# Pairing a minibinder with the strand edge of a BolA protein

A lone phenylalanine marks one end of this binding site, where a helical face bearing histidines and basic residues runs beside a β-strand. The target is a BolA family transcriptional regulator from a Pelagibacteraceae bacterium, possibly just one domain of it.

Target sequence: MNLDNIKILLQDISQFEILEIIDNSAKHKGHTGVENSSTMLTHVELRILNKNNLNKIDIHRTIHKKLDSVFKFGLHSLEIKISNR

Starting minibinder, 92 residues: MRYYKRGDPGDGPAIIVGSYDEEERRVRVVFIYRDPSGEDVIKSDYERVRNEEEAERVLERKLREALEEARRRGIDFPDEEPEEVEEDEAFQ

The predicted pose of the binder on its target:
């Protein structure tokens, strides 16, 4: 599971724009004594442009529905930052 | 098992919602706030658990952690006990 999987899962969204997908896993776990370069994706940040003034809860639900499999593979944290301009 | 807290950070509401998905055996806590730049932030944190007893402990811990983060951001949530509601109701 990597960022390319997330990009593919989100690629057909047209209601809002995905500006950036960030792997924050190293910031939260990679500093606690991980001994190999295991690539477990645990913490993801999405930066969104809400160009159509959608309700933020609807954006949240759309993203979580599309990323359901990522959470089943063990994603611990998803942060969504929504710019409304 | 669903929990809801509503904060009042001055100019906008903030929400902490915790839930346990029994089918997936997974606790989720969602913290929603508006940051000083005017962006909406939605943080979702998950943890797998073995059963409902562990889910209760993990949920309480994650709610406390979300409340602590909210305090660091200057967001004050009331000391009231959270309501037990369904997720859809909590997000209204």
């Amino acid at each position: 599971m990597n960022l390319d999987n997330i990009k593919i899962l989100l690629q057909d969204i047209s209601q809002f724009e995905i500006l950036e997908i960030i792997d924050n896993s190293a910031k939260h776990k990679g500093h606690t004594g991980v001994e190999n370069s295991s690539t477990m994706l645990t913490h993801v940040e999405l930066r969104i442009l809400n160009k159509n003034n959608l309700n933020k809860i609807d954006i949240h639900r759309t993203i979580h529905k599309k990323l359901d499999s990522v959470f089943k593979f063990g994603l611990h944290s998803l942060e969504i930052k929504i710019s409304n301009r | 098992m669903r929990y809801y807290k509503r904060g009042d950070p001055g100019d906008g509401p903030a929400i902490i919602v915790g839930s346990y998905d029994e089918e997936e055996r997974r606790v989720r806590v969602v913290f929603i706030y508006r940051d000083p730049s005017g962006e909406d932030v939605i943080k979702s944190d998950y943890e797998r658990v073995r059963n409902e007893e562990e889910a209760e402990r993990v949920l309480e811990r994650k709610l406390r952690e979300a409340l602590e983060e909210a305090r660091r951001r200057g967001i004050d949530f009331p000391d009231e006990e959270p309501e037990e509601v369904e997720e859809d109701e909590a997000f209204q």

Every structure and effect described here comes from computer prediction, and none from measurement. The binder's fourth strand pairs with the target's backbone from His76 to Ile82. All replacements are in the binder, and each variant is compared with the baseline, the best design so far.

## The paired strand and nearby loops

Q: What happens with glycine 7 to arginine, glycine 10 to aspartate and phenylalanine 91 to leucine?

A: Predicted binding is essentially unchanged. Positions 7 and 10 make no lasting target contact, and Leu91 rests on the target's Ile57 as phenylalanine does. Binder Asp88 loses its salt bridge to target Arg61, apparently at little cost. The starting design remains the baseline.

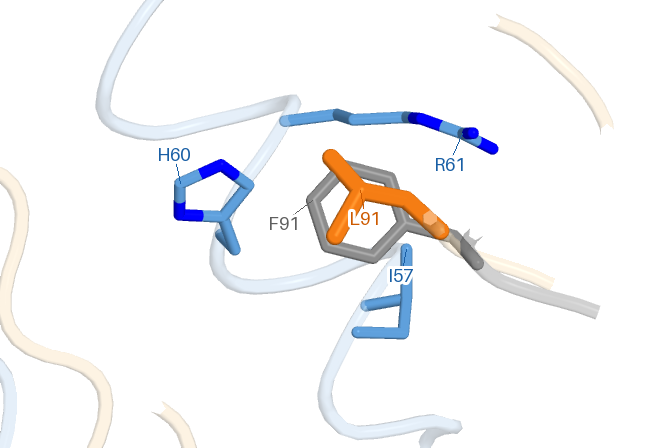
Phenylalanine 91 to leucine, with the old side chain gray, the new one orange, and target Ile57, His60 and Arg61 blue. Only one of the repeated predictions is pictured each time, with dashes for its possible hydrogen bonds; the description keeps to bonds found in a majority of the models.

Q: How about glutamate 24 to aspartate, glutamate 39 to glutamine and aspartate 40 to tyrosine?

A: This variant is predicted to bind about as tightly, so the baseline stays. Tyr40 gives up aspartate's salt bridge to target Lys56 and hydrogen bond to Asn84, but still lies against Lys56 and Ile82. Gln39 keeps target Ser83 but leaves Ile82, and Asp24 sits near the like-charged target Asp68. New packing of binder Ile42 on Ile82 may offset the losses.

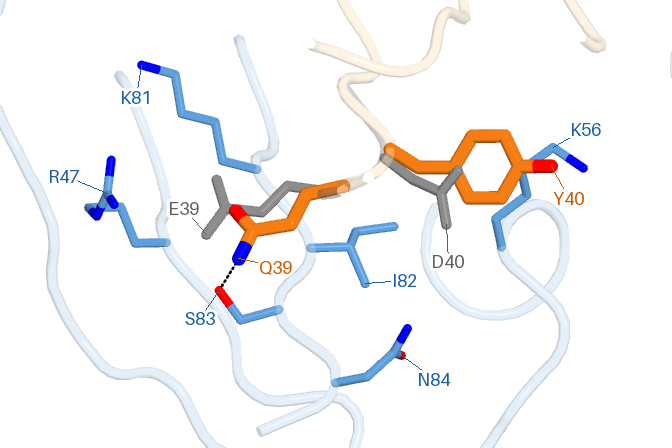
Aspartate 40 to tyrosine and glutamate 39 to glutamine, near target Lys56, Ile82, Ser83 and Asn84.

Q: What follows from aspartate 40 to serine, valine 41 to alanine and lysine 43 to proline?

A: The set is predicted to weaken binding greatly, and no reliable bound arrangement emerges. The original side chains cover target Lys56, Glu79, Lys81 and Ile82. Serine and alanine offer less surface, and proline tends to disrupt strands, so any of them could contribute.

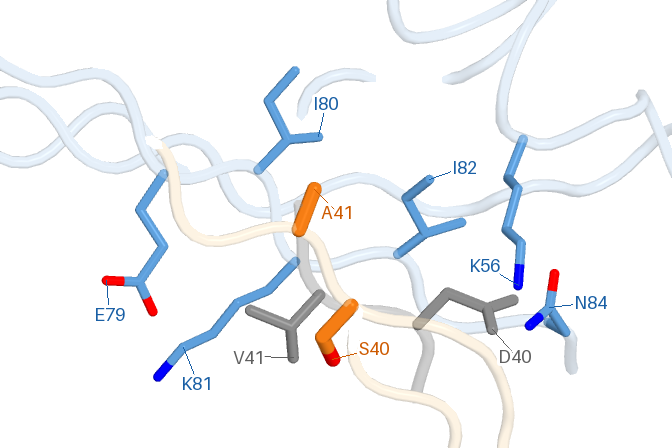
Aspartate 40 to serine and valine 41 to alanine, overlaid on the earlier design's pose beside target Lys56, Glu79, Lys81 and Ile82.

Q: What do isoleucine 42 to glycine and arginine 48 to valine do?

A: They make a far poorer predicted binder. Gly42 keeps the backbone bond to target Ile80 but has no side chain to lay against Lys56 and His60. Val48 loses arginine's hydrogen bond to the backbone of target Lys72. A hollow at position 42 is a plausible cause, though neither replacement is tested alone.

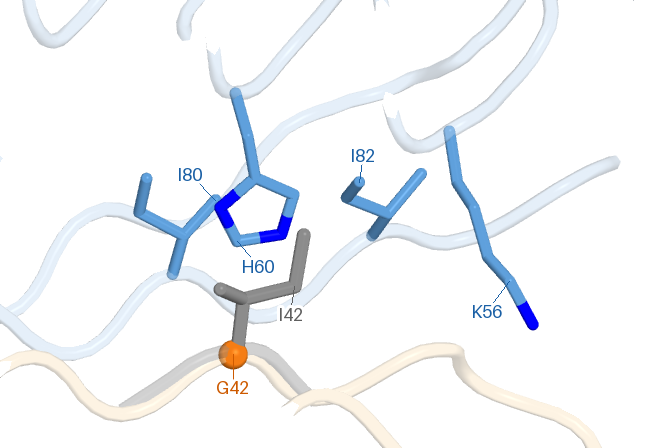
Isoleucine 42 to glycine, among target Lys56, His60, Ile80 and Ile82.

Q: And isoleucine 32 to glutamate, valine 41 to methionine and aspartate 88 to tyrosine?

A: Binding is predicted to weaken. Glu32 adds a salt bridge to target Lys56, but binder Ile42 stops packing on that lysine. Met41 touches target Lys81 without valine's contact to Glu79, and Tyr88 loses the bridge to target Arg61. The hydrocarbon stem of Lys56 may prefer nonpolar neighbours.

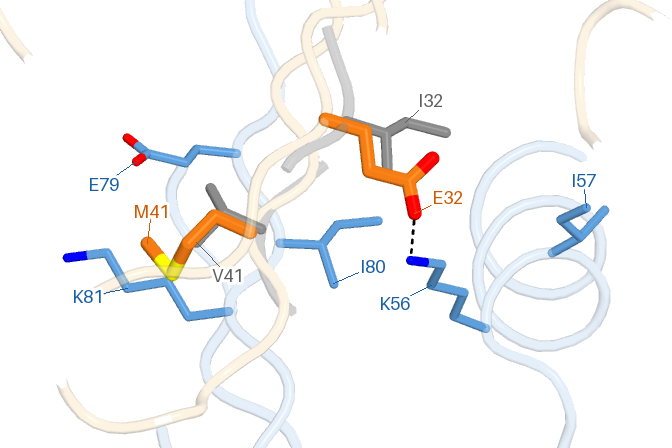
Valine 41 to methionine and isoleucine 32 to glutamate, near target Lys56, Glu79 and Lys81.

## The strand beside target His64 and Phe71

Q: What comes of serine 44 to threonine and glutamate 81 to proline?

A: The pair is predicted to strengthen binding and becomes the baseline. Thr44 keeps serine's hydrogen bond to target His64 and backbone bond to Leu78, and now also packs on His64, which binder Tyr46 leaves. Threonine's extra methyl group and liking for strands could explain the gain. Binder Pro81 has no stable target contact, but an indirect contribution is possible.

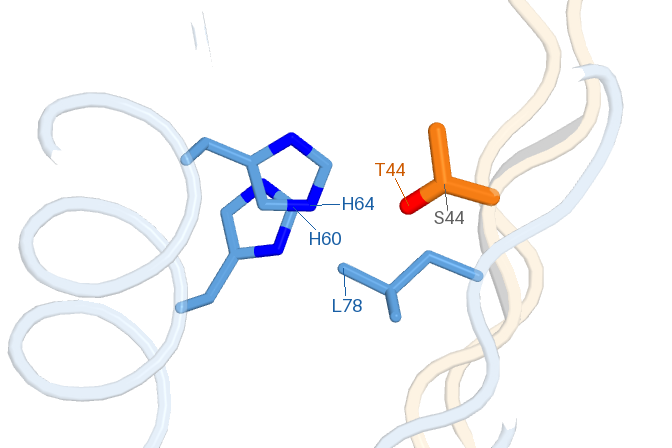
Serine 44 to threonine, beside target His60, His64 and Leu78.

Q: What about valine 41 to histidine, tyrosine 46 to aspartate and asparagine 51 to aspartate?

A: This variant is predicted to bind more tightly, and all three replacements carry forward. His41 packs on target Lys81 but no longer on Glu79, and position 51 stays clear of the target. Asp46 keeps tyrosine's contact with target Phe71 and backbone bond to His76. Binder Thr44 now reaches Phe71 too, perhaps because its smaller neighbour leaves room.

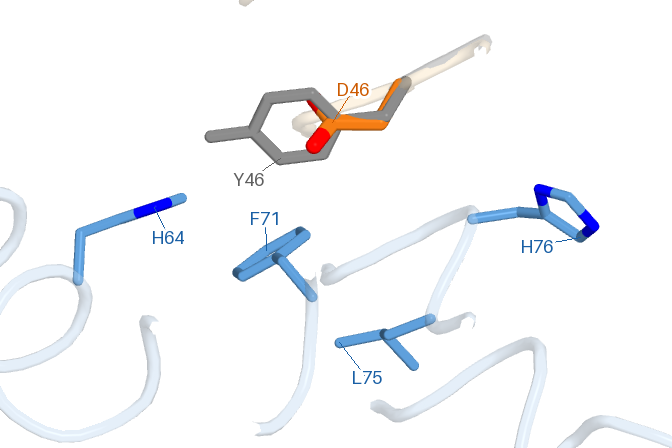
Tyrosine 46 to aspartate, near target His64, Phe71 and His76.

## Charged side chains along the strands

Q: How do aspartate 40 to asparagine and lysine 43 to arginine fare?

A: The result is a poorer predicted binder. Asn40 trades the salt bridge to target Lys56 for a hydrogen bond and loses the bond to Asn84. Arg43 still touches target Glu79 but lacks the salt bridge that Lys43 makes in this baseline. Since the earlier Tyr40 variant tolerates similar losses at position 40, position 43 may matter more.

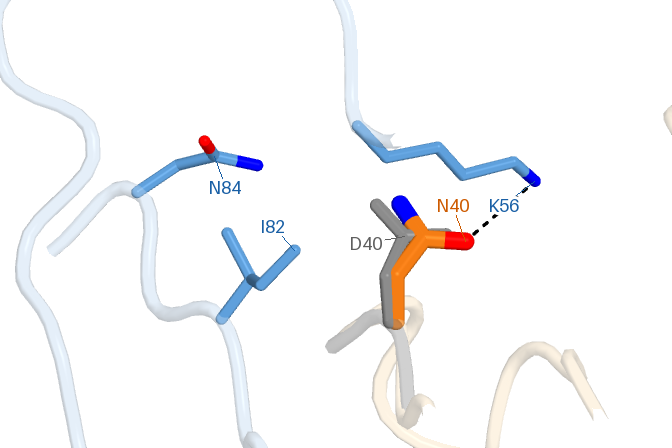
Aspartate 40 to asparagine, beside target Lys56, Ile82 and Asn84.

Q: What is the effect of glutamate 39 to arginine and aspartate 46 to glutamate?

A: Predicted binding hardly moves, and the baseline stands. Arg39 keeps target Ile82 and adds Ser83, suggesting that charge matters little there. Glu46 preserves aspartate's contacts with target Phe71 and His76, although binder Thr44 slips off Phe71.

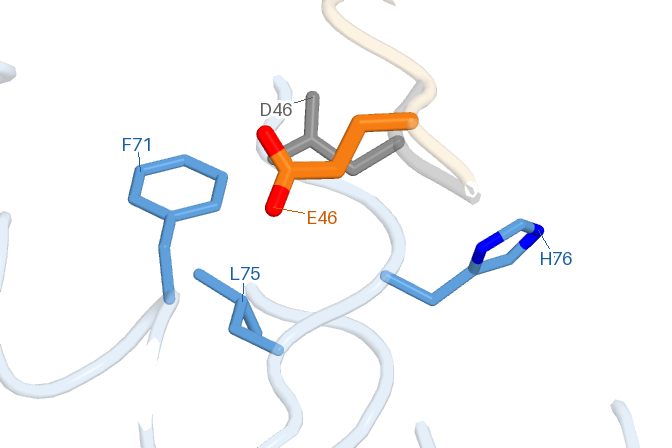
Aspartate 46 to glutamate, next to target Phe71, Leu75 and His76.

Q: What happens with arginine 28 to alanine, arginine 34 to aspartate and aspartate 45 to glutamate?

A: Together they are predicted to weaken binding sharply. Ala28 loses arginine's light touch on target His64 and Phe71, and binder Thr44 leaves Phe71. Yet Asp34 removes a positive charge near target Lys56, and Glu45 gains hydrogen bonds to target His76 and Ser77. The contacts do not readily explain so large a drop.

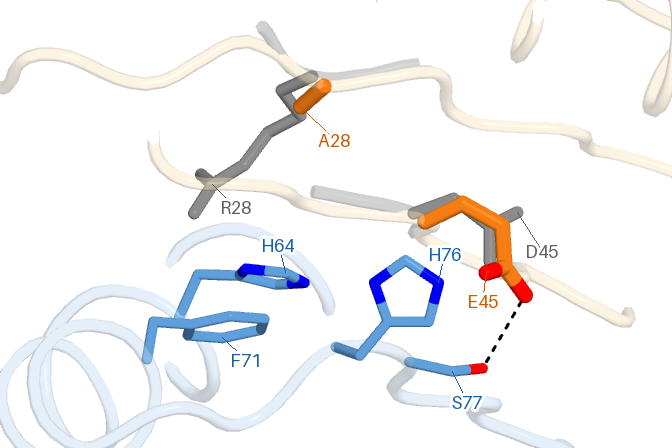
Aspartate 45 to glutamate and arginine 28 to alanine, near target His64, Phe71, His76 and Ser77.

## The face toward the target's helix

Q: What do glycine 38 to serine, aspartate 40 to proline and threonine 44 to methionine bring?

A: They give a much poorer predicted binder. Ser38 loses the backbone bond to target Asn84, and Pro40 keeps only a backbone bond to Ile82. Met44 moves onto target His60 and Leu78, giving up Phe71 and the hydrogen bond to His64. The losses at both sites probably add up.

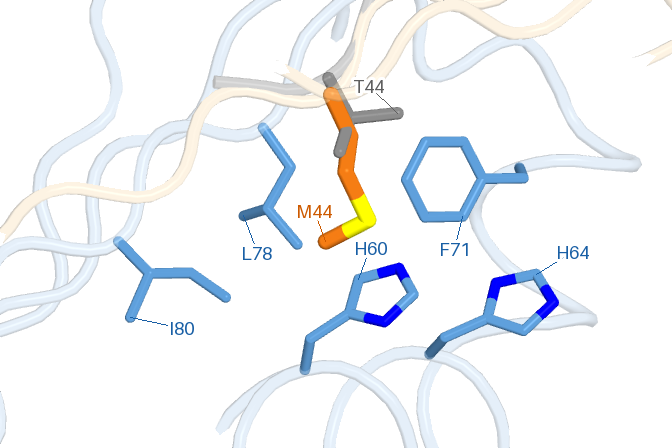
Threonine 44 to methionine, among target His60, His64, Phe71 and Leu78.

Q: How about threonine 44 to asparagine and arginine 48 to tyrosine?

A: This variant is predicted to bind more weakly. Tyr48 keeps the bond that Arg48 now makes to the backbone of target Phe71. Asn44 touches target His64 and Leu78 but forms no hydrogen bond to His64, and neither it nor binder Asp46 packs on Phe71. Polarity alone seems insufficient at position 44.

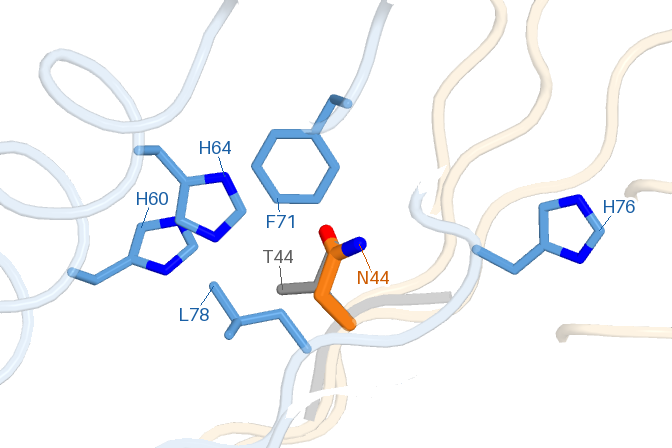
Threonine 44 to asparagine, near target His64, Phe71 and Leu78.

Q: And histidine 41 to valine, threonine 44 to methionine and aspartate 45 to threonine?

A: These are predicted to weaken binding. Val41 contacts target Glu79 instead of Lys81, while position 45 still only brushes His76 and Ser77. Met44 packs against target His60, His64 and Phe71 without a hydrogen bond to His64. That missing bond is a likely common cost of methionine and asparagine here.

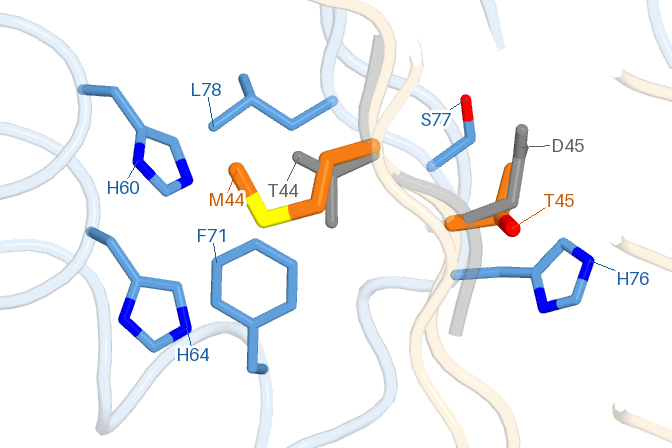
Threonine 44 to methionine and aspartate 45 to threonine, near target His64, Phe71, His76 and Ser77.

Q: What follows from isoleucine 42 to tryptophan, aspartate 45 to serine and phenylalanine 91 to histidine?

A: The variant is predicted to bind far more weakly. Trp42 adds target Ile57 to isoleucine's contacts, but binder Val30, Ile32 and Asp40 lose their packing on His60, Lys56 and Ile82, respectively. The large ring may crowd out its neighbours. His91 only grazes target Ile57 and Arg61, and Ser45 grazes His76.

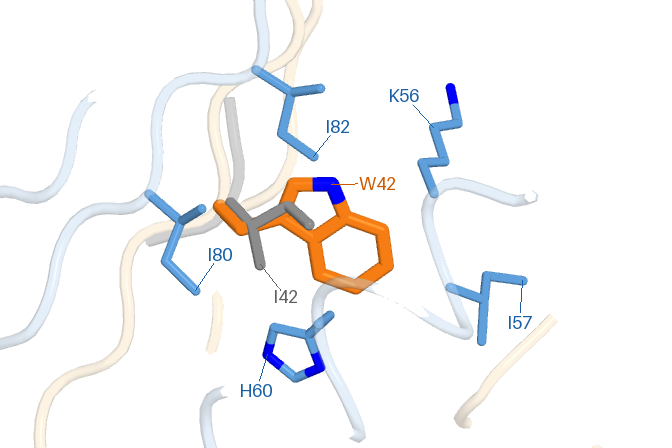
Isoleucine 42 to tryptophan, among target Lys56, Ile57, His60 and Ile80.

## The third strand and outer positions

Q: What comes of tyrosine 4 to tryptophan, arginine 64 to glutamine and glutamate 86 to proline?

A: The variant is an equally good predicted binder, more or less, and is not carried forward. None of these binder positions holds a target contact before or after.

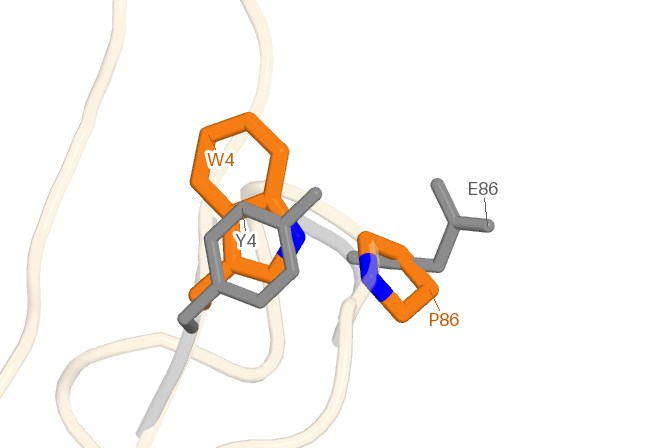
Tyrosine 4 to tryptophan and glutamate 86 to proline, with no target residue near enough to draw.

Q: What about glutamate 24 to aspartate, arginine 34 to isoleucine and lysine 43 to arginine?

A: Binding is predicted to weaken. Position 24 still skims target Lys72, and Ile34 removes a like charge near target Lys56. Arg43 again lacks the salt bridge to target Glu79, the most evident candidate for the loss.

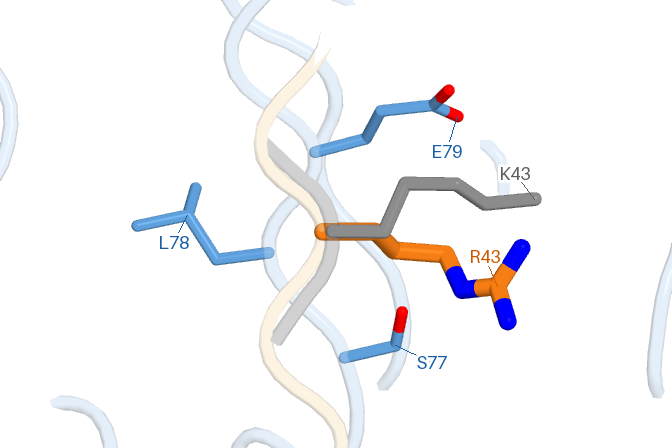
Lysine 43 to arginine, beside target Ser77, Leu78 and Glu79.

Q: How do arginine 28 to aspartate and phenylalanine 91 to glutamine fare?

A: They make a far poorer predicted binder. Gln91 leaves target Ile57 to hydrogen bond with Arg61. Asp28 loses arginine's slight contact with target His64 and Phe71, and binder Thr44 comes off Phe71. Either lost nonpolar cover or the charge reversal could be responsible.

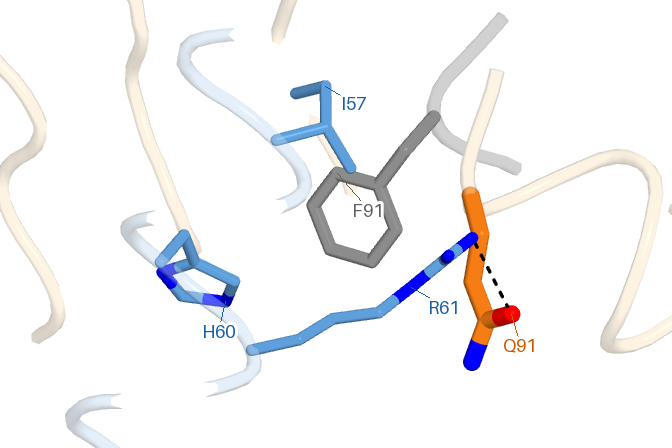
Phenylalanine 91 to glutamine, near target Ile57, His60 and Arg61.

Q: What happens with arginine 28 to threonine, histidine 41 to glutamate and isoleucine 42 to tryptophan?

A: The set is predicted to weaken binding severely, and the model finds no convincing complex. Trp42 may again be too bulky, Glu41 could repel target Glu79, and Thr28 may be too short to reach target His64 and Phe71.

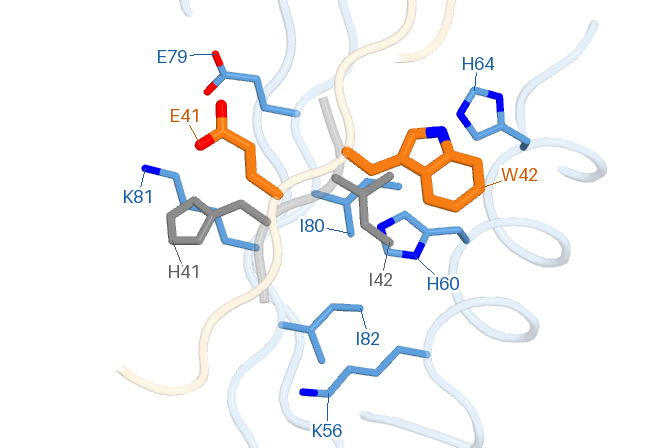
Isoleucine 42 to tryptophan and histidine 41 to glutamate, near target Lys56, His60, Glu79 and Lys81.

Q: And glutamate 24 to aspartate, arginine 28 to methionine and lysine 43 to arginine?

A: This variant is predicted to bind much more weakly. Asp24 and Met28 lose their faint target contacts, and Arg43 forms no salt bridge to target Glu79. The earlier variant with Asp24 and Arg43, which changes position 34 instead of 28, suffers less. That points to binder Arg28, although its sparse contacts do not explain why.

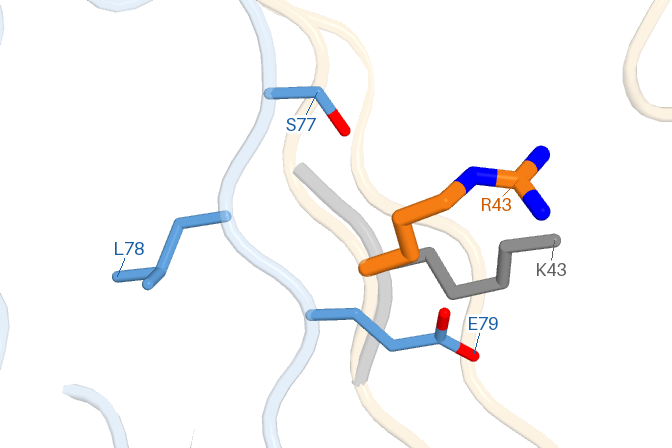
Lysine 43 to arginine, with target Ser77, Leu78 and Glu79.

## The whole interface

The best design overall carries histidine 41, threonine 44, aspartate 46, aspartate 51 and proline 81 in place of the starting residues. It is a better predicted binder than the start, and its interface is modelled with confidence.

Final sequence: MRYYKRGDPGDGPAIIVGSYDEEERRVRVVFIYRDPSGEDHIKTDDERVRDEEEAERVLERKLREALEEARRRGIDFPDEPPEEVEEDEAFQ

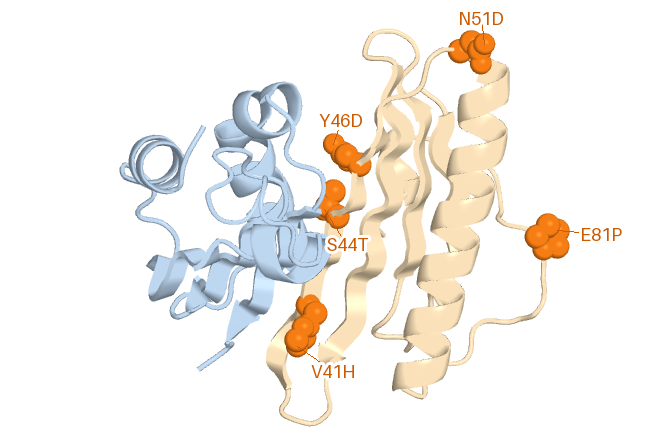
The final complex, with the target pale blue, the binder pale orange and the side chains that differ from the start as orange spheres.

The predictions favor an unbroken binder strand whose positions 40, 42, 44 and 46 bond to the backbone of target Ile82, Ile80, Leu78 and His76. Most replacements come in groups, so individual preferences are inferences.

Position 42 appears to need a medium-sized hydrophobic side chain against target Lys56 and His60, supported by binder Val30 and Ile32. Position 44 favors threonine, which both bonds to and packs on target His64, with an acidic residue at 46 beside Phe71. Lysine at 43 pairs with target Glu79, and histidine at 41 rests on Lys81. Position 40 accepts aspartate or tyrosine against target Lys56 and Ile82, and position 91 suits phenylalanine or leucine on Ile57. Arg28 is worth keeping, since every variant without it is a far poorer predicted binder.

The predictions disfavor proline within the paired strand, glycine or tryptophan at 42, arginine at 43, and methionine or asparagine at 44. New polar contacts at the rim do not appear to make up for lost packing in the centre.